Fitting a nanobody to an EF-hand protein

A surface that mixes greasy and charged side chains poses an awkward chemical problem. A binder has to cover the nonpolar parts closely while leaving polar groups either a partner or access to water. The target here, an EF-hand domain-containing protein from Owenia fusiformis, presents such a mixture across its helices and loops.

Target sequence: MTGNAQDIPSEKKLRDFPITWLRKNLTIIIAHDIDHDGYPGYNDFMTIAQRLIKHGNVKGKAADDVIEFFRSYAKPPKDGARSEIMGKRSLGEFVTAAWKAEHNPGVIDLLRSKYSRMFKIFDLDSSGYITFDEYLVFWRVYDLDLRFAKMQFDYMDTDGDGKISEEEFVNAAVDYYTSLDADTPNRFYGPLINY

Starting nanobody (VHH): QVQLVESGGGLVQAGGSLRLSCAASGYIDNILRVGWFRQAPGKEREGVAAMNWDDDDTLYADSVKGRFTISRDKGKNTVYLQMDSLKPEDTATYYCAAETLIFPFFFTLQWGQGTQVTVSS

Folding the sequences together gives this model.
């Protein structure tokens, strides 16, 4: 499928979105776009899984569970009909779609469920908490600047007990996606992409 | 879940016209794009036309540009494919597909069951 020589996708101007919200969502895209083709795809999610197994020293059935978790979110080809008309998005189209999704209560429940499962994956010793050492695995998996990991960890540790509960982790993730607070210190996926 | 029902297929002579319809129902708030695909026997399914759910932007395969027009009726949540100047090579099963957002940056395609279009010489 090819459009005209000049395909002009319909999109909101990026500056129409609250700037901090926009920067957070762009940072999510970049963190997941390992192969830098503009969208997280199957290969990106499989690379994330491989990094988690490596950096988390995950073995056996637990490694299989990590692989299946990330495979379950990859978009499978339906019958070899991968149409560029349906599968490729501009950055503006992606953030517009994210905005619509994050303002739908049903999608918020799915997001909470995803991060609850992710919490359990990174809770490597199954203690019910993520320690700072376990949290660093998350930052290594997404190739985030480790110098800032402690700041975000302490932000999420709202009761100050030196570890992250599932509730703290999931709440921080959902807040990262949805908050319109321009001054939010939440850096769930590391420092926000630049100016 | 989004549910898609196609209609309007049939037999038509070369040079004729058909209009396909795709009624979308269920949870439609997360539809981003709707498109038409087609599959001839022995060939892979190919994209024909698509449009964004929220605006008028459309895309067409080169092979149908100028002959096919995608449109929609927002009041009925229905997308149409007007097919004019039909040729025998347009013979295929035509499928409606909706791209839906499951959660941020994760998309899936939902497919209708298809409707047959046959163009005779």
């Amino acid at each position: 499928m090819t459009g005209n020589a000049q395909d002009i996708p319909s999109e909101k101007k990026l500056r129409d979105f609250p700037i901090t919200w926009l920067r957070k969502n762009l940072t999510i895209i970049i963190a997941h776009d390992i192969d830098h083709d503009g969208y997280p795809g199957y290969n990106d999610f499989m690379t994330i899984a491989q990094r988690l197994i490596k950096h988390g020293n995950v073995k056996g059935k637990a490694a299989d569970d990590v692989i299946e978790f990330f495979r379950s979110y990859a978009k499978p080809p339906k019958d070899g009909a991968r149409s560029e008309i349906m599968g490729k998005r501009s950055l503006g189209e992606f953030v517009t779609a994210a905005w619509k999704a994050e303002h739908n209560p049903g999608v918020i429940d799915l997001l909470r469920s995803k991060y609850s499962r992710m919490f359990k994956i990174f809770d490597l010793d199954s203690s019910g908490y993520i320690t700072f050492d376990e949290y660093l695995v998350f930052w290594r998996v997404y190739d985030l600047d480790l110098r800032f990991a402690k700041m975000q960890f302490d932000y999420m540790d709202t009761d100050g007990d030196g570890k992250i509960s599932e509730e703290e982790f999931v709440n921080a993730a959902v807040d990262y996606y949805t908050s319109l607070d321009a001054d939010t210190p939440n850096r769930f996926y590391g420092p926000l992409i630049n100016y | 879940q989004v549910q898609l029902v196609e209609s309007g297929g049939g037999l038509v002579q070369a040079g004729g016209s058909l209009r396909l319809s795709c009624a979308a129902s269920g949870y439609i708030d997360n539809i981003l794009r709707v498109g038409w695909f087609r599959q001839a026997p022995g060939k892979e399914r190919e994209g024909v036309a698509a449009m964004n759910w929220d605006d008028d932007d459309t895309l067409y395969a080169d092979s149908v540009k100028g002959r096919f027009t995608i449109s929609r009726d927002k009041g009925k949540n229905t997308v149409y494919l007007q097919m004019d100047s039909l040729k025998p090579e347009d013979t295929a099963t035509y499928y409606c597909a909706a791209e839906t957002l499951i959660f941020p940056f994760f998309f899936t395609l939902q497919w209708g069951q298809g409707t047959q279009v046959t163009v005779s010489s």

All structures and binding effects described here are computed, and none has been checked by experiment. The starting design has no reliably modelled position on the target. Each mutant is made from the best design so far and compared with it. Substitutions are always in the binder, whose recognition loops are called CDR1, CDR2 and CDR3.

1. Problem: Does p.Ile102Tyr/p.Leu109Tyr, in CDR3, gain or lose affinity? Solution: Neither, by prediction. Two aliphatic side chains become larger rings capable of hydrogen bonding, but the binder has no dependable placement before or after, so there are no contacts to interpret. The starting design stays.

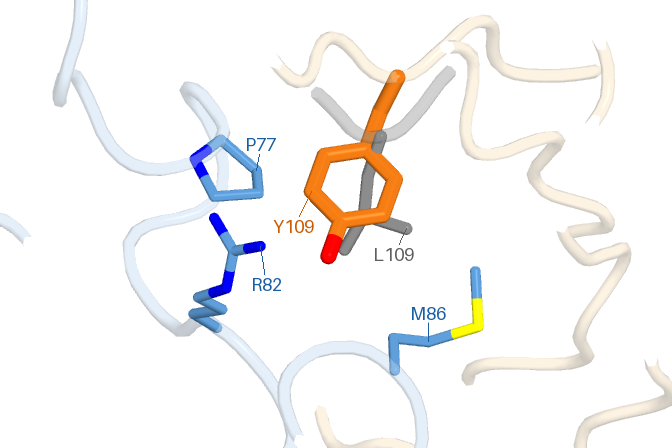
The p.Leu109Tyr substitution, with the old side chain in gray, the new one in orange, and target Pro77, Arg82 and Met86 in blue. Throughout, dashed lines are the polar contacts of just the one model drawn; the text follows the consensus of the predictions, so the two can differ.

2. Problem: Is p.Asp54Glu, in CDR2, enhancing, neutral or detrimental? Solution: Neutral in the model. Glutamate keeps the negative charge and extends its reach by one carbon. The binder's position remains uncertain, and the substitution is not kept.

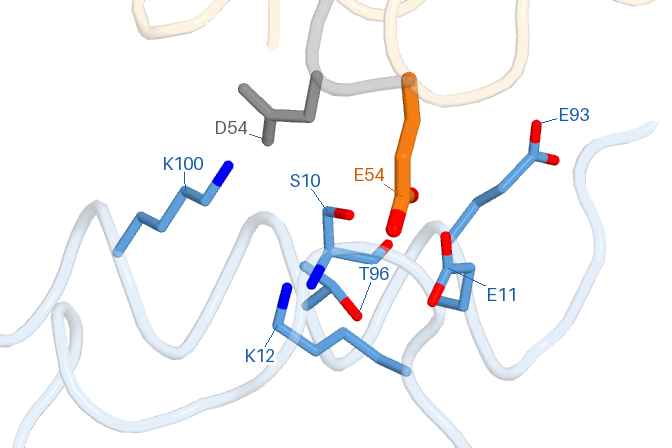
The p.Asp54Glu substitution, with target Lys12, Glu93, Thr96 and Lys100.

3. Problem: What's the verdict on p.Ala50Leu/p.Phe107Gly? Solution: Unfavourable, with weaker predicted binding. CDR2 gains bulk, while CDR3 loses a ring and gains backbone flexibility. Either could be costly, but without a trustworthy complex, contacts cannot explain the loss. Both substitutions are dropped.

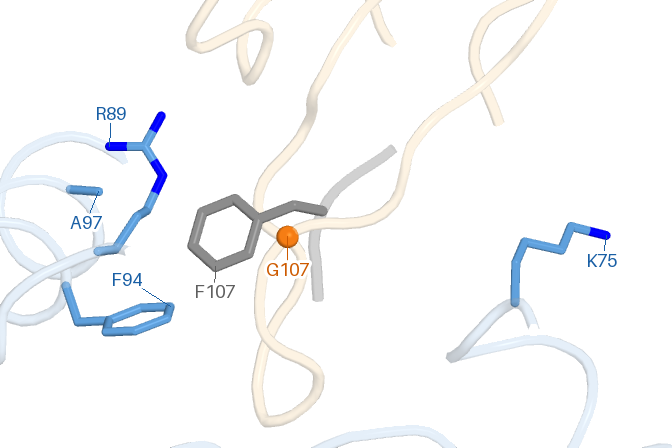
The p.Phe107Gly substitution, with target Lys75, Arg89, Phe94 and Ala97.

4. Problem: What happens to binding in the p.Asn52Pro mutant? Solution: It is expected to stay put. Proline removes a polar amide from CDR2 and restricts the backbone, yet the nanobody still finds no settled orientation. Asn52 remains.

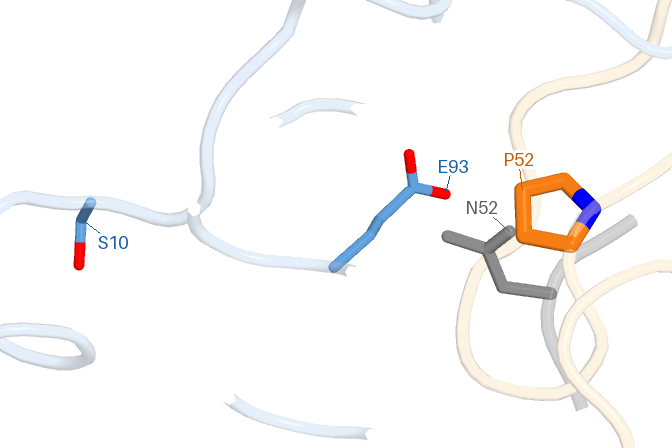
The p.Asn52Pro substitution, with target Ser10 and Glu93.

5. Problem: Does p.Phe105His gain or lose affinity against the best design so far? Solution: Predicted affinity is about the same. A smaller, more polar ring replaces the phenyl group in CDR3 and is not kept. With neither design convincingly placed, this says little about what the position needs in a formed interface.

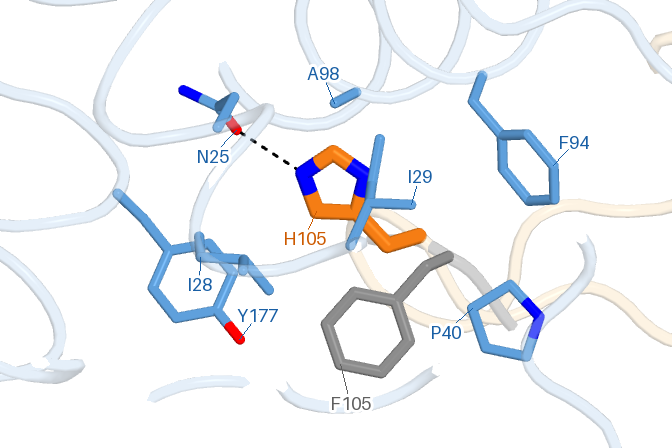
The p.Phe105His substitution, with target Ile28, Ile29, Pro40 and Phe94.

6. Problem: How should p.Leu32Tyr/p.Arg33Gln be classified? Solution: As neutral for computed affinity. CDR1 acquires an aromatic ring and gives up a positive charge, leaving the binding geometry unresolved. Neither substitution goes forward.

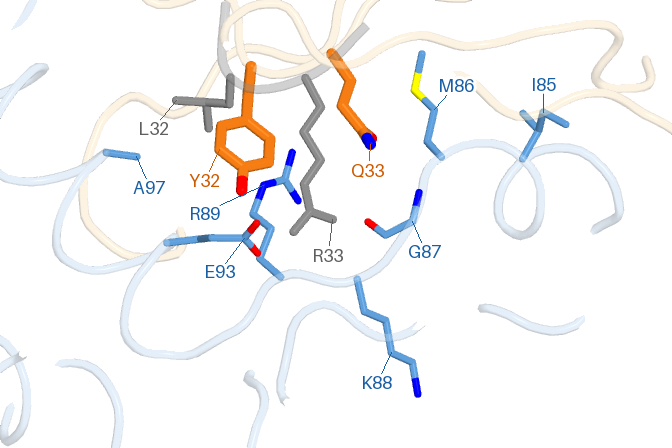
The p.Leu32Tyr/p.Arg33Gln substitutions, with target Met86, Arg89, Glu93 and Ala97.

7. Problem: What's the verdict on p.Asp55Thr/p.Phe106Arg? Solution: Favourable: predicted binding improves. The nanobody now takes up a credible position, although the new residues' contacts do not explain why. Thr55 in CDR2 has no consistent partner, and Arg106 in CDR3 lies near target Lys75, another positive charge. Removing the aspartate or phenylalanine may matter more than what replaces it, but the effects cannot be separated. This mutant becomes the best design so far.

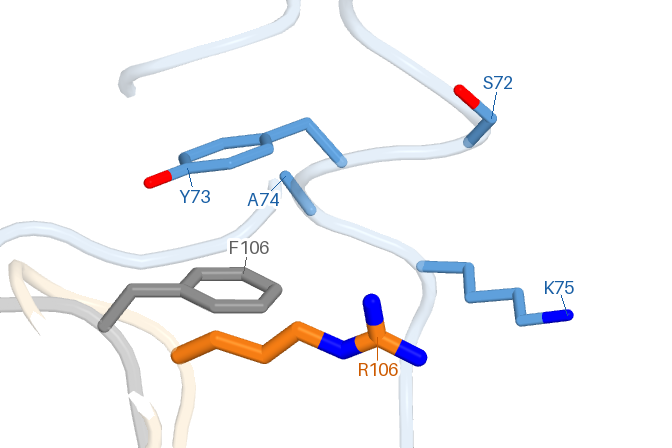
The p.Phe106Arg substitution, with target Ser72, Tyr73, Ala74 and Lys75.

8. Problem: What happens to binding with p.Ala50Leu/p.Asp54Tyr, both in CDR2? Solution: It is predicted to fall sharply. Beforehand, Ala50 rests against target Ile85 and Met86, and Asp54 forms a salt bridge with target Lys100. Afterwards, the binder can no longer be placed reliably. Tyrosine cannot supply that charge pairing, and leucine may fit poorly against the target loop, so either could be responsible. Both are discarded.

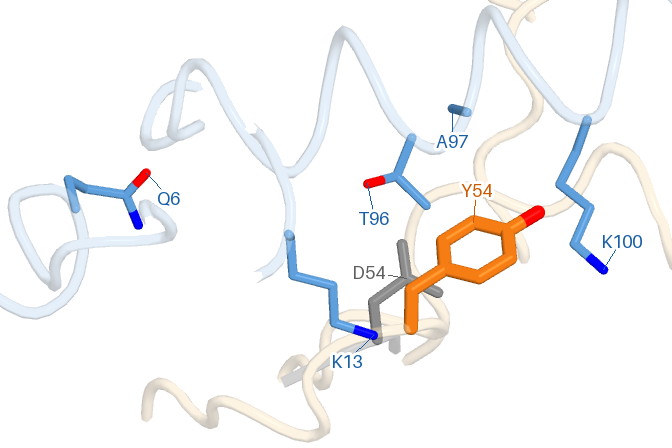
The p.Asp54Tyr substitution, with target Thr96, Ala97 and Lys100.

9. Problem: Does p.Arg106Ser gain or lose affinity? Solution: Neither gain nor loss is predicted. Serine removes the positive charge near target Lys75 and only grazes target Ser72 and Tyr73. Binder Arg33 also ceases to sit close to target Arg89. Easing these apparent repulsions brings no net benefit, but the tie suggests that the earlier gain does not require arginine itself. Arg106 stays.

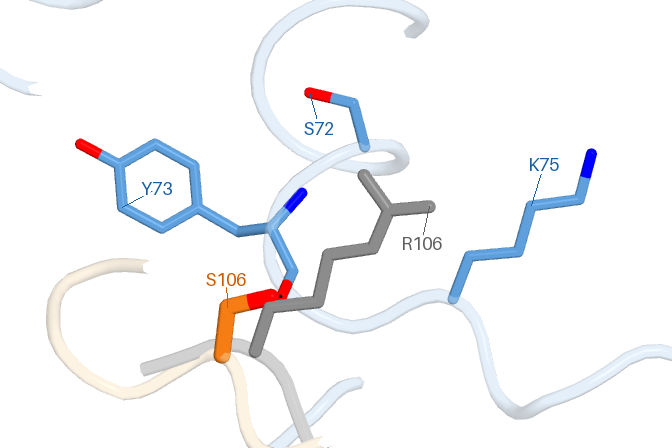
The p.Arg106Ser substitution, with target Ser72, Tyr73 and Lys75.

10. Problem: Is p.Phe105Leu enhancing, neutral or detrimental? Solution: Neutral, as modelled. Phe105 sits in a largely nonpolar pocket of target Ile28, Ile29, His32, Pro40, Phe45 and Phe94. Leucine keeps most of this packing but loses target Ile29 and Pro40. Elsewhere, binder Arg45 gains a salt bridge to target Asp79, while Arg106 hydrogen bonds to the backbone of target Tyr73 and leans on target Lys75, perhaps compensating. Phe105 is retained.

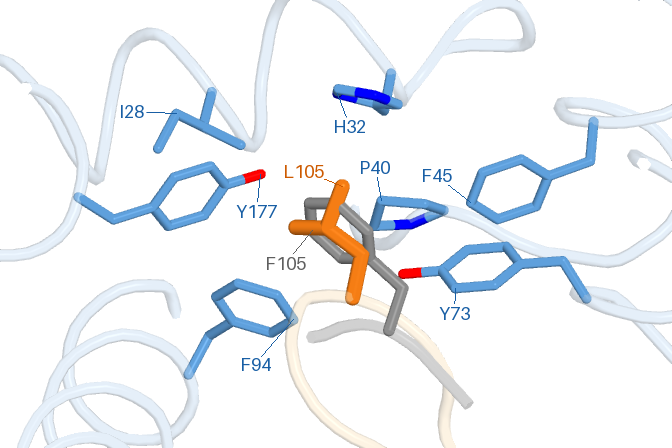
The p.Phe105Leu substitution, with target Ile28, His32, Pro40, Phe45 and Phe94.

11. Problem: What's the verdict on p.Asp56Met? Solution: Neutral, with predicted binding essentially unchanged. Neither side chain at this CDR2 position steadily engages the target, which may be why trading charge for grease matters so little. A new contact between binder Trp111 and target Asp79 brings no evident advantage, and Asp56 stays.

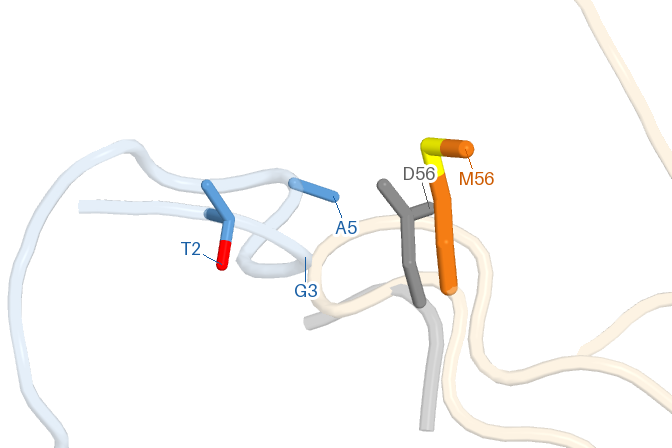
The p.Asp56Met substitution, with target Thr2, Gly3 and Ala5.

12. Problem: What happens to binding in the p.Phe103Leu mutant? Solution: It is expected to go up. In CDR3, Phe103 touches target Leu111 and Tyr177, whereas leucine nestles against target Tyr73, Leu110 and Leu111. Neighbouring binder Pro104 gains a backbone hydrogen bond to target Tyr73 and contact with target Leu111, and Arg33 now meets target Gly87. A smaller, branched side chain plausibly lets the loop settle better against these helices. Leu103 is carried forward.

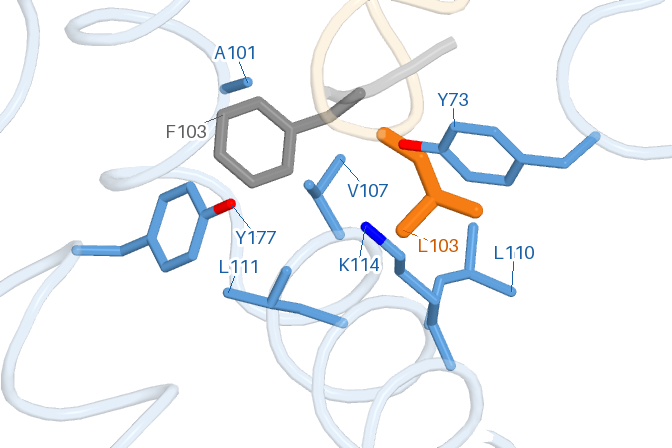
The p.Phe103Leu substitution, with target Tyr73, Leu110, Leu111 and Tyr177.

13. Problem: Does p.Ala50Arg/p.Leu101Val gain or lose affinity? Solution: It gains a great deal of predicted affinity. Arg50 preserves alanine's packing against target Ile85 and Met86 and adds a hydrogen bond to that isoleucine's backbone, a natural role for a long chain with a polar tip. In CDR3, Val101 keeps leucine's contacts with target Ala97 and Ala101, adds target Lys100, and makes a backbone hydrogen bond to target Asn104. Binder Tyr27 and the Ile102 backbone also bond to that asparagine, and Pro104 meets target Ala101. These gains seem to outweigh the contacts that Leu103 and Pro104 lose with target Tyr73, and Arg33 with target Gly87. Both substitutions are kept, with their separate shares unknown.

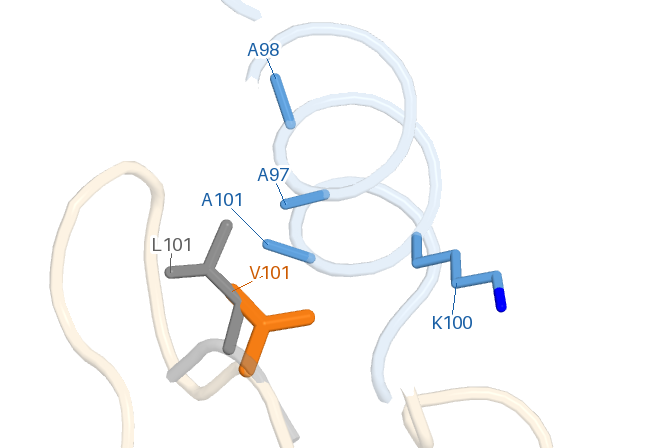
The p.Leu101Val substitution, with target Ala97, Ala98, Lys100 and Ala101.

14. Problem: How should p.Arg33Tyr/p.Arg50Ala be classified? Solution: As strongly detrimental to computed affinity. Arg33 in CDR1 hydrogen bonds to the target backbone at Met86, Gly87 and Lys88 and forms a salt bridge with target Glu93. The mutant binds in a different modelled orientation, where Tyr33 merely brushes target Ser72 and Arg117, and Ala50 has none of arginine's hold on target Ile85 and Met86. Losing both arginines probably releases this target loop, though this mutant alone cannot apportion blame. It is rejected.

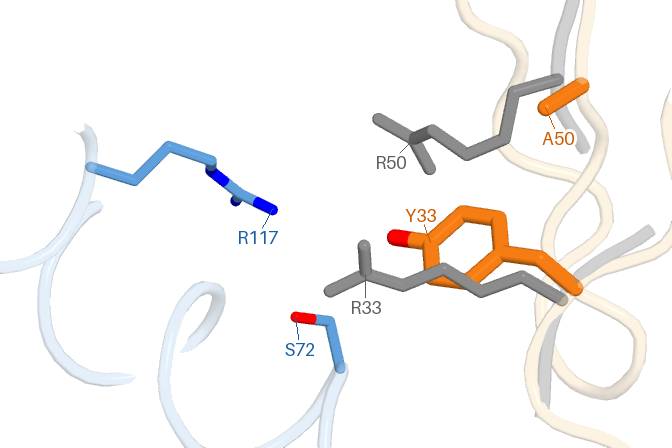
The p.Arg33Tyr/p.Arg50Ala substitutions, with the old binder laid onto the new pose beside target Ser72 and Arg117.

15. Problem: What's the verdict on p.Arg33Tyr alone? Solution: Neutral: predicted binding holds. Tyrosine gives up the backbone hydrogen bonds but still lies against target Met86, hydrogen bonds to target Glu93 and removes a positive charge near target Arg89. Binder Glu99 also gains a salt bridge with target Arg82. This mutant differs from the previous one only at position 50, so Arg50 appears crucial, at least alongside Tyr33. The best design so far keeps Arg33.

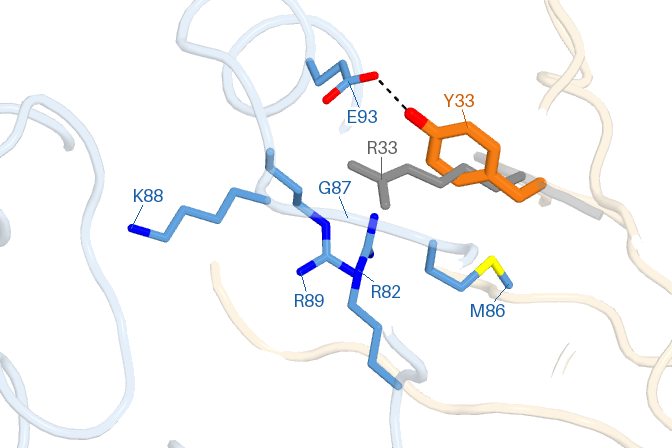
The p.Arg33Tyr substitution, with target Arg82, Met86, Arg89 and Glu93.

16. Problem: What happens to binding with p.Phe107Leu? Solution: It likely stays put, according to the model. Phe107 presses against target Arg89, Phe94 and Ala97, while leucine only skims that arginine. Binder Arg33 gains packing against the same arginine, which may offset the loss, or the ring may simply contribute little. The substitution is not adopted.

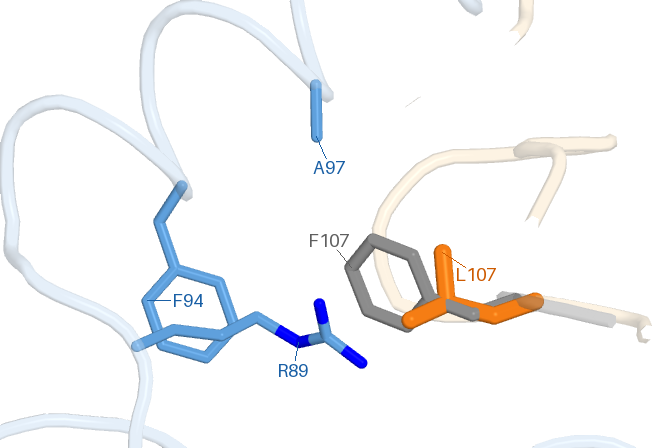
The p.Phe107Leu substitution, with target Arg89, Phe94 and Ala97.

17. Problem: Does p.Ile31Glu/p.Phe107Tyr gain or lose affinity? Solution: It loses heavily in the prediction. The binder shifts, and the backbone hydrogen bond from CDR1 position 31 switches from target Lys100 to target Arg89. Glu31 rests on target Thr96, near the likewise negative target Glu93. Tyr107 keeps target Arg89 and Phe94 but loses target Ala97, and binder Tyr27 lets go of target Asn104 and Pro105. Charge repulsion is a plausible cause, although the added hydroxyl at 107 could also contribute. Neither substitution is kept.

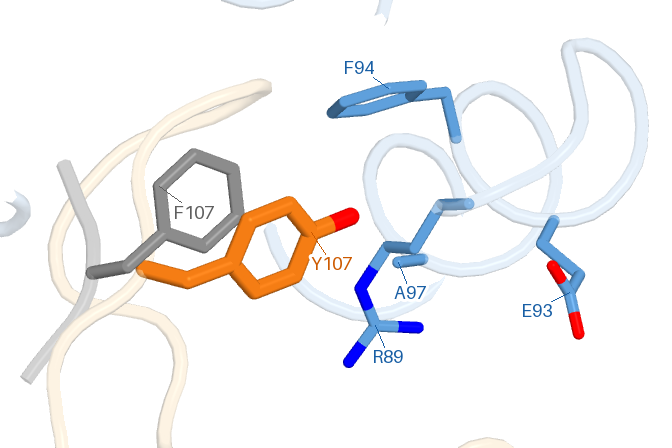
The p.Phe107Tyr substitution, with target Arg89, Glu93, Phe94 and Ala97.

The best design overall is mutant 13, which carries p.Ala50Arg/p.Asp55Thr/p.Leu101Val/p.Phe103Leu/p.Phe106Arg. Its interface is confidently modelled, and its predicted binding is far better than that of the starting nanobody.

Final sequence: QVQLVESGGGLVQAGGSLRLSCAASGYIDNILRVGWFRQAPGKEREGVARMNWDTDDTLYADSVKGRFTISRDKGKNTVYLQMDSLKPEDTATYYCAAETVILPFRFTLQWGQGTQVTVSS

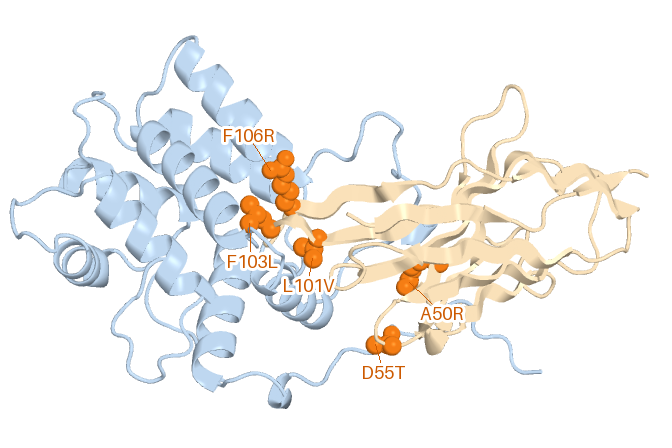
The whole final complex, with the target in pale blue, the binder in pale orange, and side chains that differ from the start as orange spheres.

So what does this target want? The predictions favor a nonpolar CDR3 fitted to its helices. Leucine does better than phenylalanine at binder position 103, finishing against target Leu110, Leu111 and Lys114. Phe105 occupies the nonpolar pocket and Phe107 lies nearby, with leucine tolerated at either position. Compact Val101 accompanies backbone hydrogen bonding to target Asn104, though it is never tested alone.

Around this core, the predictions favor side chains that both pack and hydrogen bond. Arg50 against the target's Ile85 and Met86 loop has the strongest support, while either arginine or tyrosine at binder position 33 can reach target Met86 and Glu93. Asp54 supplies a negative partner for target Lys100. Binder positions 56 and 106 appear more forgiving.

The modelled losses argue against shrinking Arg50 to alanine. More tentatively, since each appears only in paired substitutions, they also discourage leucine at 50, tyrosine at 54, glycine or tyrosine at 107, and a negative charge at 31.